The target is a bacterial PIN domain-containing protein.

Target sequence: MYTLDTNAIIYYLNGDKDAVQFLNKILARPVTLYVSAMVEIELFSSKNVSQIELSNIEAILETTFNVPIDSRVARLAAKLRRDFNIKIPDSAIAATALLTNTTLITRNDKDFRKIPDLKLERI

Starting nanobody, numbered sequentially: QVQLQESGGGLVQPGGSLRLSCAASGSISSFAMLGWYRQPPGKQREWVATILRSGLIRYADSVKGRFAISRDNAKNTVYLQMNDLKPEDTAVYYCNAGSRAAASWGQGTQVTVSS

Co-folded model of the target and the binder:
């Protein structure tokens, strides 16, 4: 089971070879994909996104389970932010992966590697 | 639950063409992702092509430029046009309709490319 970072979805949609191969490989198996509500904020925040691009994002998200940022997620994210000096979006995403006990899929693993219990898969 | 059935496989010479069809028992427009996968002899199932409901298409590098995925929502059918076939394309081909909790798979159709 996996949690998707924002950049994993963006690279898939942009046709990045490694992201496309990895995500389609895991979708061939019965696997649960989690997406933090923070990732949805980031994906839908771009002012320059076309209707076609929004439809692409929506299609990917329909294969995933949305994870809200409730008090449990928020307080763990706050602890990660304090302990490892991680920005709020990444701390919420990491907290989601930790609380679901899943591997976080990301292209930019540098800040996430600071978190010792977080399982990572760099694409 | 959607049932998927592949057809159009067969024996073909290198350089030849085949068109695979995947008929669904229900509406394919409700699925966010539709795809083709293949299992070569003695190997694990590998991804071939994906089409999103939005129309975005992705191909594996090994088939890019030779294969074309398409769909006909009115006929509830997904297609894979395979051109310039090579012996390495020999496999059982499966269509797939992706969902949040589970994927629906067909039974597969054999494609054999031999000289």

All structures and binding effects described here are model predictions, not experimental measurements.

Trial 1 combines the binder edits S54->Y and R58->M in CDR2 with R100->Y in CDR3. S54 hydrogen-bonds to target N56, while R58 and R100 bond to the target backbone at L13 and T64, respectively. The variant ranks far lower than the start. It cannot be placed reliably on the target, so lost hydrogen bonds are only a plausible cause, and no single edit can be blamed.

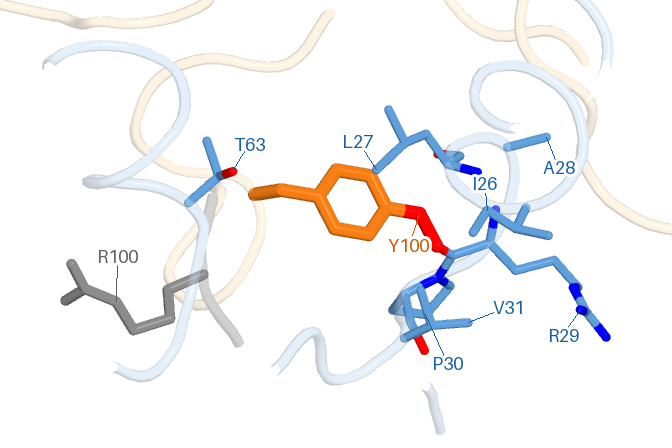
R100->Y near target L27, A28, R29 and T63, with the old side chain gray, the new one orange and target residues blue. Only one of the repeated predictions is pictured each time, with dashes for its possible hydrogen bonds; the text follows the consensus of the predictions, so the two can differ.

Trial 2 makes S29->T in CDR1, where serine has no lasting contact with the target. The ranking is essentially unchanged, and the parent sequence stays. Threonine also remains off the interface, which probably explains the indifference.

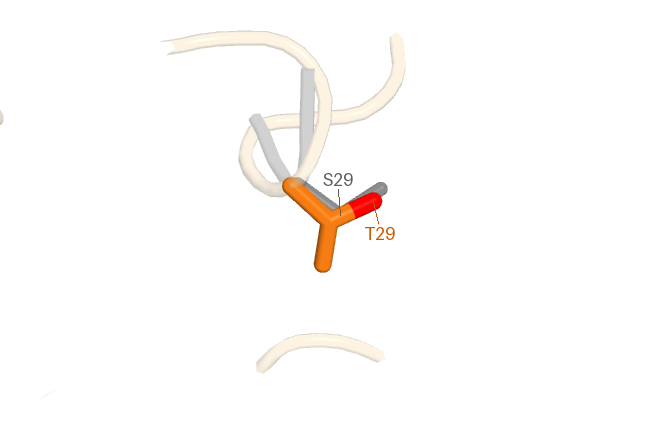
S29->T, with no target residue close enough to draw.

Trial 3 makes A103->N in CDR3, at an alanine with no consistent target partner. The predicted effect is positive, and the edit joins the parent sequence. Asparagine grazes target L27 and R29, and binder R100 gains packing against target E62. A longer, polar side chain may help engage this edge of the site.

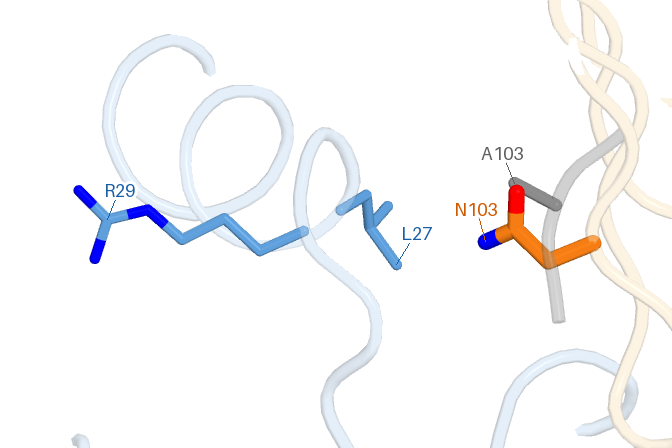
A103->N beside target L27 and R29.

Trial 4 makes R100->M. The arginine residue hydrogen-bonds to the target backbone at L61, E62 and T64 and lies against F65. The calculation strongly disfavors the edit. Methionine keeps only packing with target T64, and its side chain's inability to donate hydrogen bonds likely costs CDR3 an anchor.

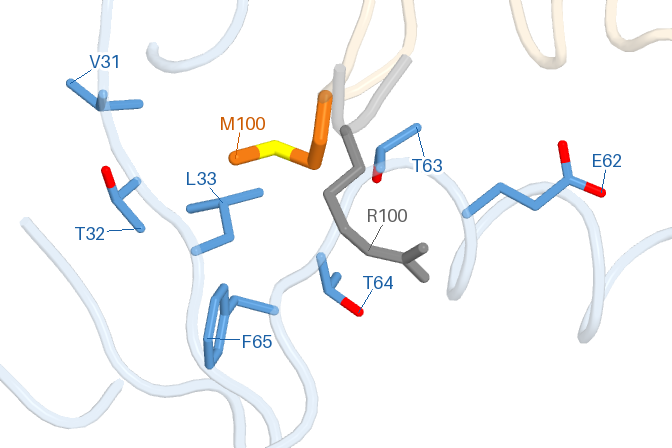
R100->M with target E62, T63, T64 and F65.

Trial 5 makes A32->E in CDR1, where alanine rests against target E62. The variant ranks far worse, and no dependable binding geometry emerges. A larger, negative side chain would plausibly both crowd and repel the target glutamate.

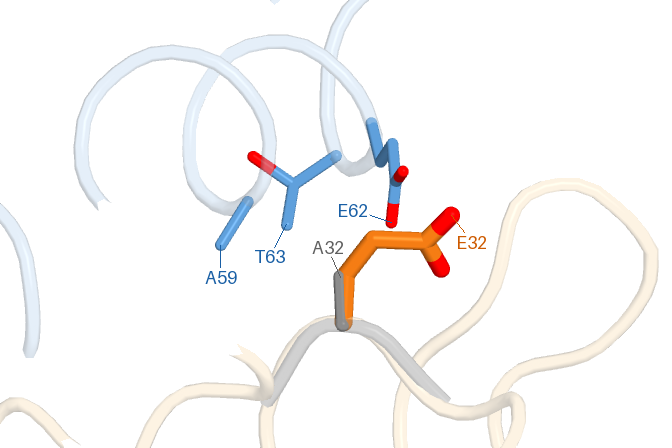
A32->E laid onto the earlier design's pose, with target A59, E62 and T63.

Trial 6 makes R53->Y in CDR2, replacing the salt-bridge partner of target E62. The result is expected to be a much weaker binder. Tyrosine leans on target E58 and A59 instead, which apparently cannot make up for the lost charge pair.

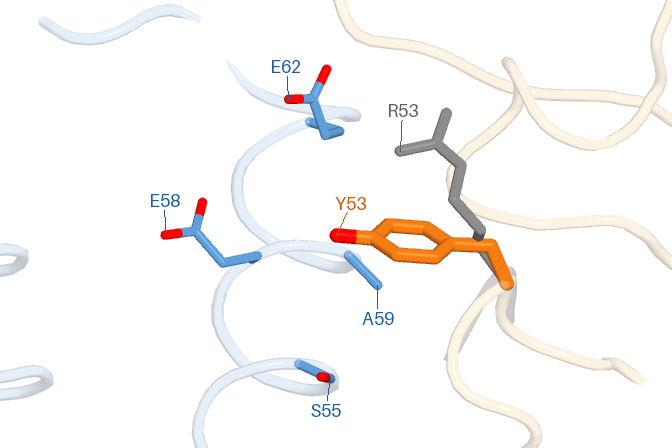
R53->Y among target S55, E58, A59 and E62.

Trial 7 makes L52->F in CDR2, where leucine touches target A59. It ranks lower than the parent sequence. Phenylalanine additionally reaches target Y12, L13, N56 and I60, but binder M33, Y37 and W47 lose interactions with target L27, N24 and Q21, respectively. The ring may gain its contacts by displacing the rest of the binding face.

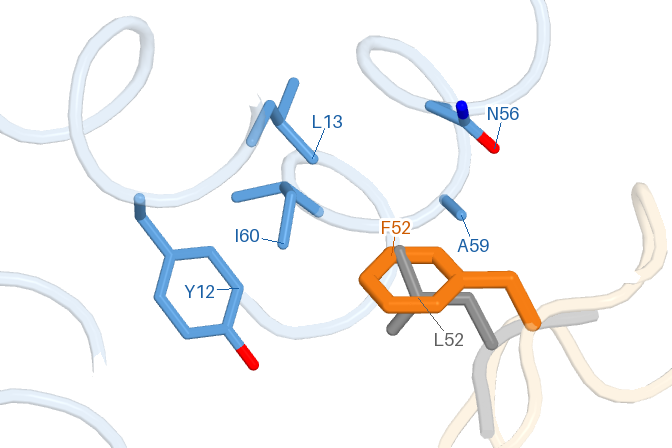
L52->F with target Y12, L13, N56, A59 and I60.

Trial 8 makes R58->M alone. Arginine bonds to the backbone of target Y12 and L13 and lies against G15 and V20. The predicted effect is neutral, and arginine stays. Methionine packs against target Y12 and V20, suggesting that nonpolar contact can replace those hydrogen bonds and that this edit alone does not explain trial 1.

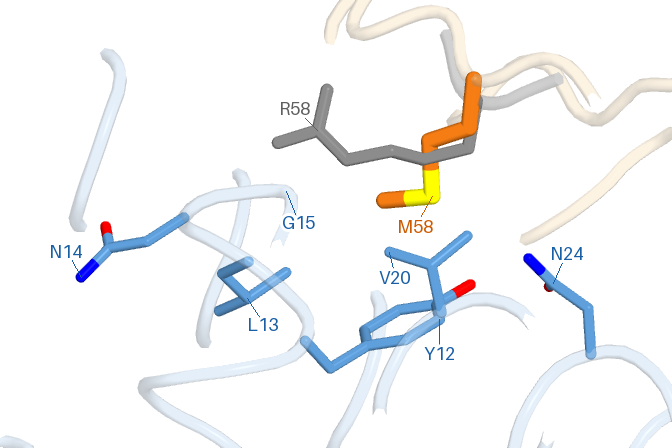
R58->M near target Y12, L13, G15 and V20.

Trial 9 makes R58->G, at the same arginine spanning target Y12, L13, G15 and V20. The predicted effect is strongly negative, and the model finds no trustworthy placement. Glycine offers neither side-chain packing nor side-chain hydrogen bonds, and it may also loosen the binder's backbone.

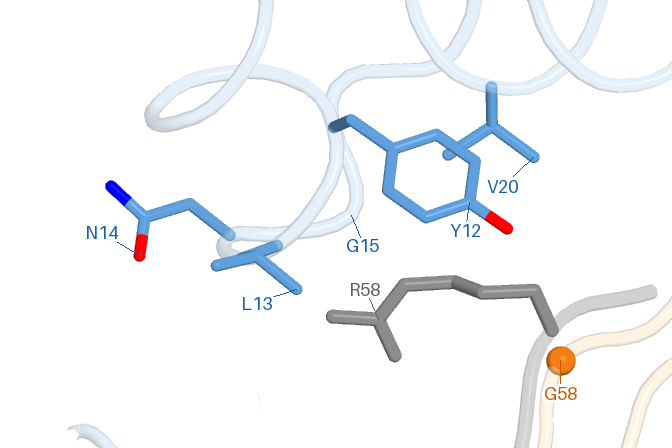
R58->G near target Y12, L13, G15 and V20.

Trial 10 makes R58->I, again replacing the side chain bonded to target Y12 and L13. The variant ranks worse. Isoleucine meets target Y12 and V20 as methionine does, but binder T50 loses its hydrogen bond to target N24, and binder W47 loses target Q21. Branching close to the backbone may disturb these neighbors.

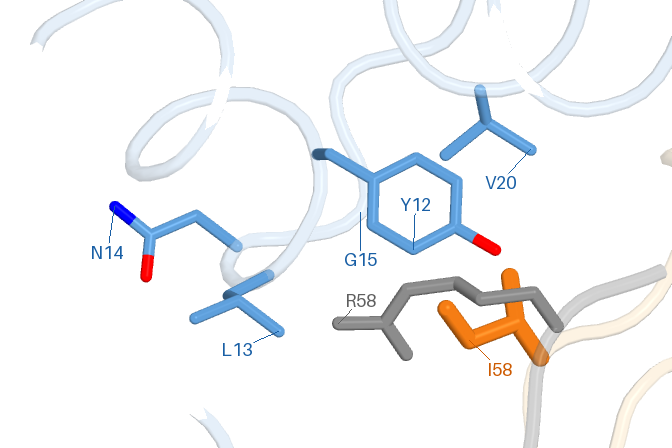
R58->I near target Y12, L13, G15 and V20.

Trial 11 makes S99->H in CDR3, where serine just brushes target E62 and T63. The edit is disfavored by the calculation. Histidine only skims target E62, and binder R100 stops packing against that residue, so the ring may be too bulky beside this anchor.

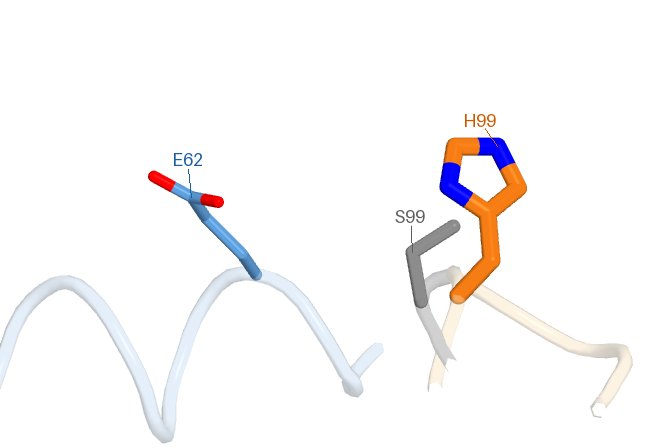
S99->H beside target E62.

Trial 12 makes R53->A, at the arginine paired with target E62. The predicted effect is negative, though less so than with tyrosine. Alanine makes only faint contact with target A59. Both replacements give up a polar link to target E62, the likely shared cost.

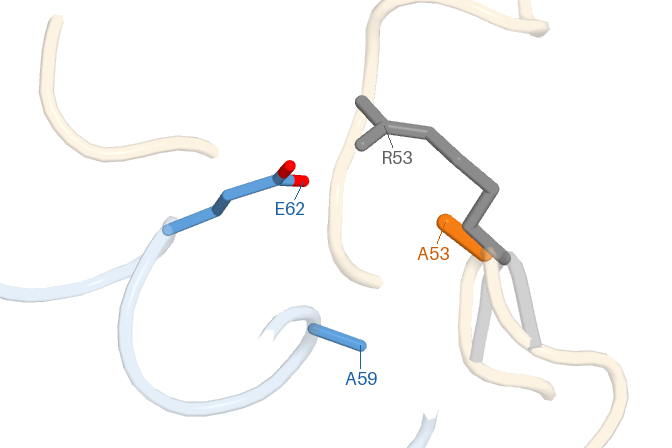
R53->A with target A59 and E62.

Trial 13 makes A101->Y in CDR3, where alanine has no stable contact. The variant ranks higher and becomes the parent sequence, retaining N103. Tyrosine packs against target F65, and binder R100 adds contact with target T63. Pairing the aromatic rings probably extends the interface next to the existing anchor.

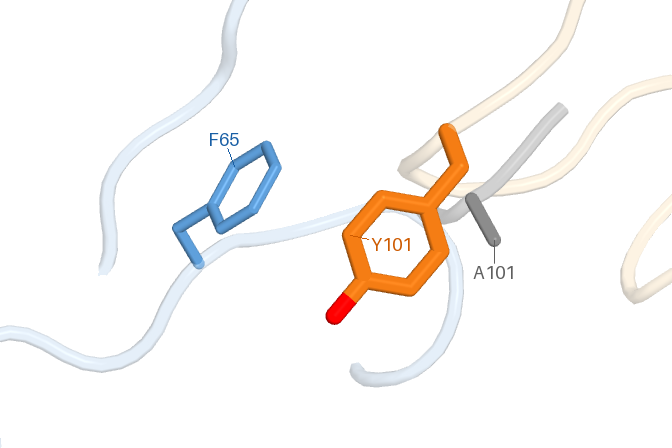
A101->Y beside target F65.

Trial 14 combines L56->S in CDR2 with S99->G and Y101->F. L56 contacts target N56, S99 grazes target E62 and T63, and Y101 meets target F65. The combination ranks far lower and yields no reliable complex. Reduced CDR2 packing or a more flexible CDR3 could contribute, but the effects cannot be separated.

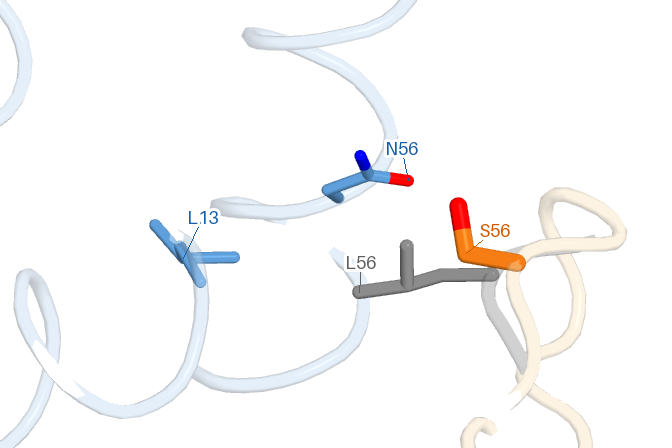
L56->S laid onto the earlier design's pose, with target L13 and N56.

Trial 15 combines S30->R in CDR1 with R58->N and S99->N. S30 has no regular partner, R58 engages target L13, G15 and V20, and S99 lightly touches target E62 and T63. The calculation favors the set, and all three edits enter the parent sequence. R30 stays off the interface, N58 keeps only target V20, and N99 remains a glancing contact. Binder T50, L56 and N96 gain packing against target N24, L13 and A28, respectively, while binder M33 loses target T63. The binder may settle more snugly overall, but no one edit can take the credit.

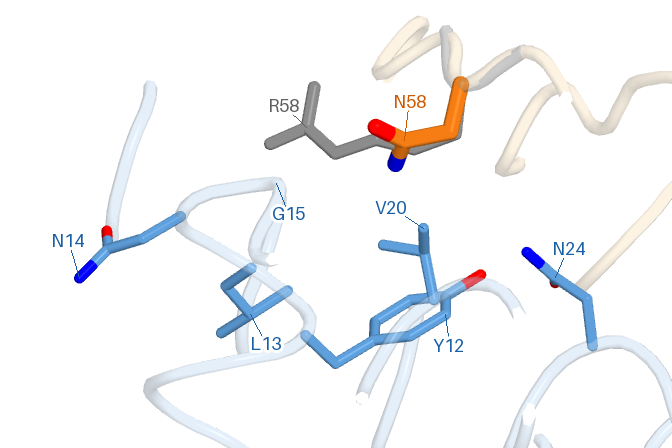
R58->N with target Y12, L13, G15, V20 and N24.

Trial 16 makes S54->N, where serine sits against target S55 and hydrogen-bonds to target N56. The variant ranks about level and is not kept. Asparagine bonds to both and touches target A59, but binder L56 loses target L13, and binder R100 loses its backbone bond to target E62. The gains and losses may cancel.

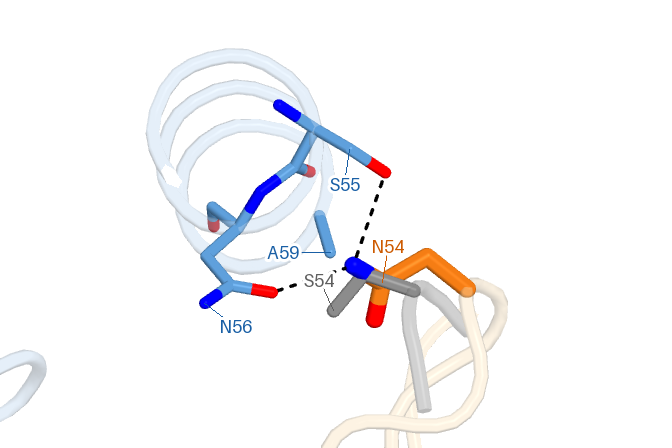
S54->N with target S55, N56 and A59.

Trial 17 combines S29->T, R53->S and A102->E. Of the old residues only R53 consistently engages the target, through its salt bridge to E62. The predicted effect is neutral, leaving the parent sequence unchanged. S53 hydrogen-bonds to target E62, and the other two remain unengaged. Given the tyrosine and alanine results, a polar link may matter more here than the charge itself, although serine is not tested alone.

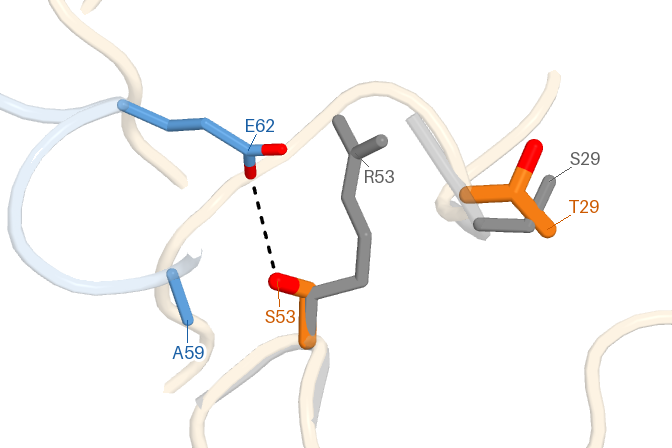
R53->S and S29->T, with target A59 and E62.

Trial 18 combines L56->E, N58->T and, in CDR3, N96->F. L56 lies against target L13 and N56, N58 against target V20, and N96 against target A28. The variant is expected to be a far weaker binder, and its placement is uncertain. Charge beside target L13, branching at binder position 58 and bulk against target A28 are all possible causes.

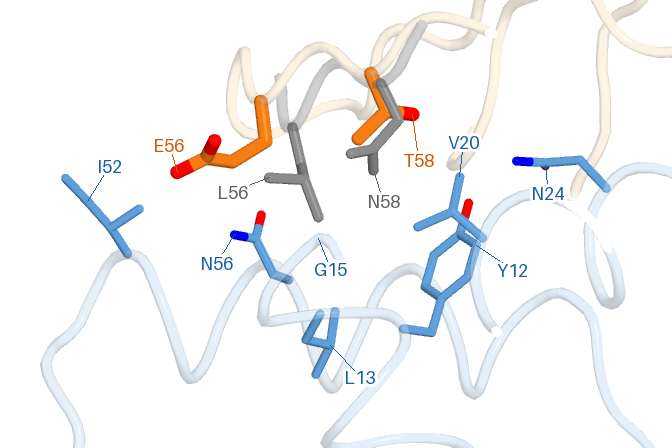
N58->T and L56->E near target Y12, L13, V20 and N56.

Trial 19 makes A102->E alone, at a CDR3 alanine without a persistent target contact. The ranking barely moves, and alanine stays. Glutamate finds no partner either, and although binder N103 loses packing against target A28, the position seems to tolerate the charge.

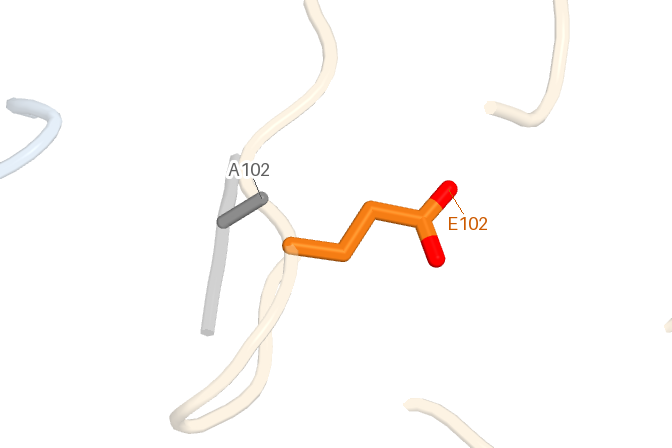
A102->E, with no target residue close enough to draw.

The best design comes from trial 15 and carries S30->R, R58->N, S99->N, A101->Y and A103->N. It ranks far higher than the start, and its interface is predicted with confidence.

Final sequence: QVQLQESGGGLVQPGGSLRLSCAASGSISRFAMLGWYRQPPGKQREWVATILRSGLINYADSVKGRFAISRDNAKNTVYLQMNDLKPEDTAVYYCNAGNRYANSWGQGTQVTVSS

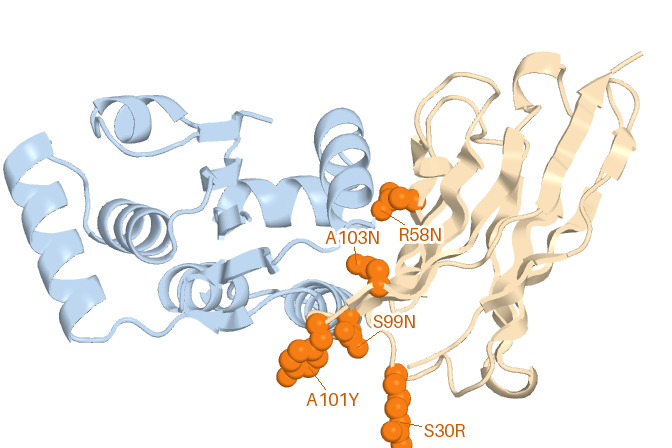
The final complex, with the target pale blue, the binder pale orange and side chains that differ from the start as orange spheres.

The predictions favor a binder that holds target L61 to F65 through hydrogen bonds and adjacent packing. That means arginine at binder position 100 for the target backbone, tyrosine at 101 against target F65, and a polar partner for target E62 at 53, either arginine or possibly serine. Asparagine at 103 is also favored, and in the final model it bonds to the backbone of target L27. The binder's framework residues Y37, W47, D61 and W105, together with T50, cover the target helix from K17 to A28, though no edit tests them.

Elsewhere on the binder, the predictions favor fit over added contact: a small residue at 32, leucine at 52, serine or asparagine at 54, and a modest polar side chain at 99. Position 58 appears to suit side chains that reach target V20 without branching near the backbone, such as arginine, methionine or asparagine. The calculation disfavors glutamate at 32, phenylalanine at 52, histidine at 99, glycine or isoleucine at 58, and replacements that give up the polar contacts at 53 or 100.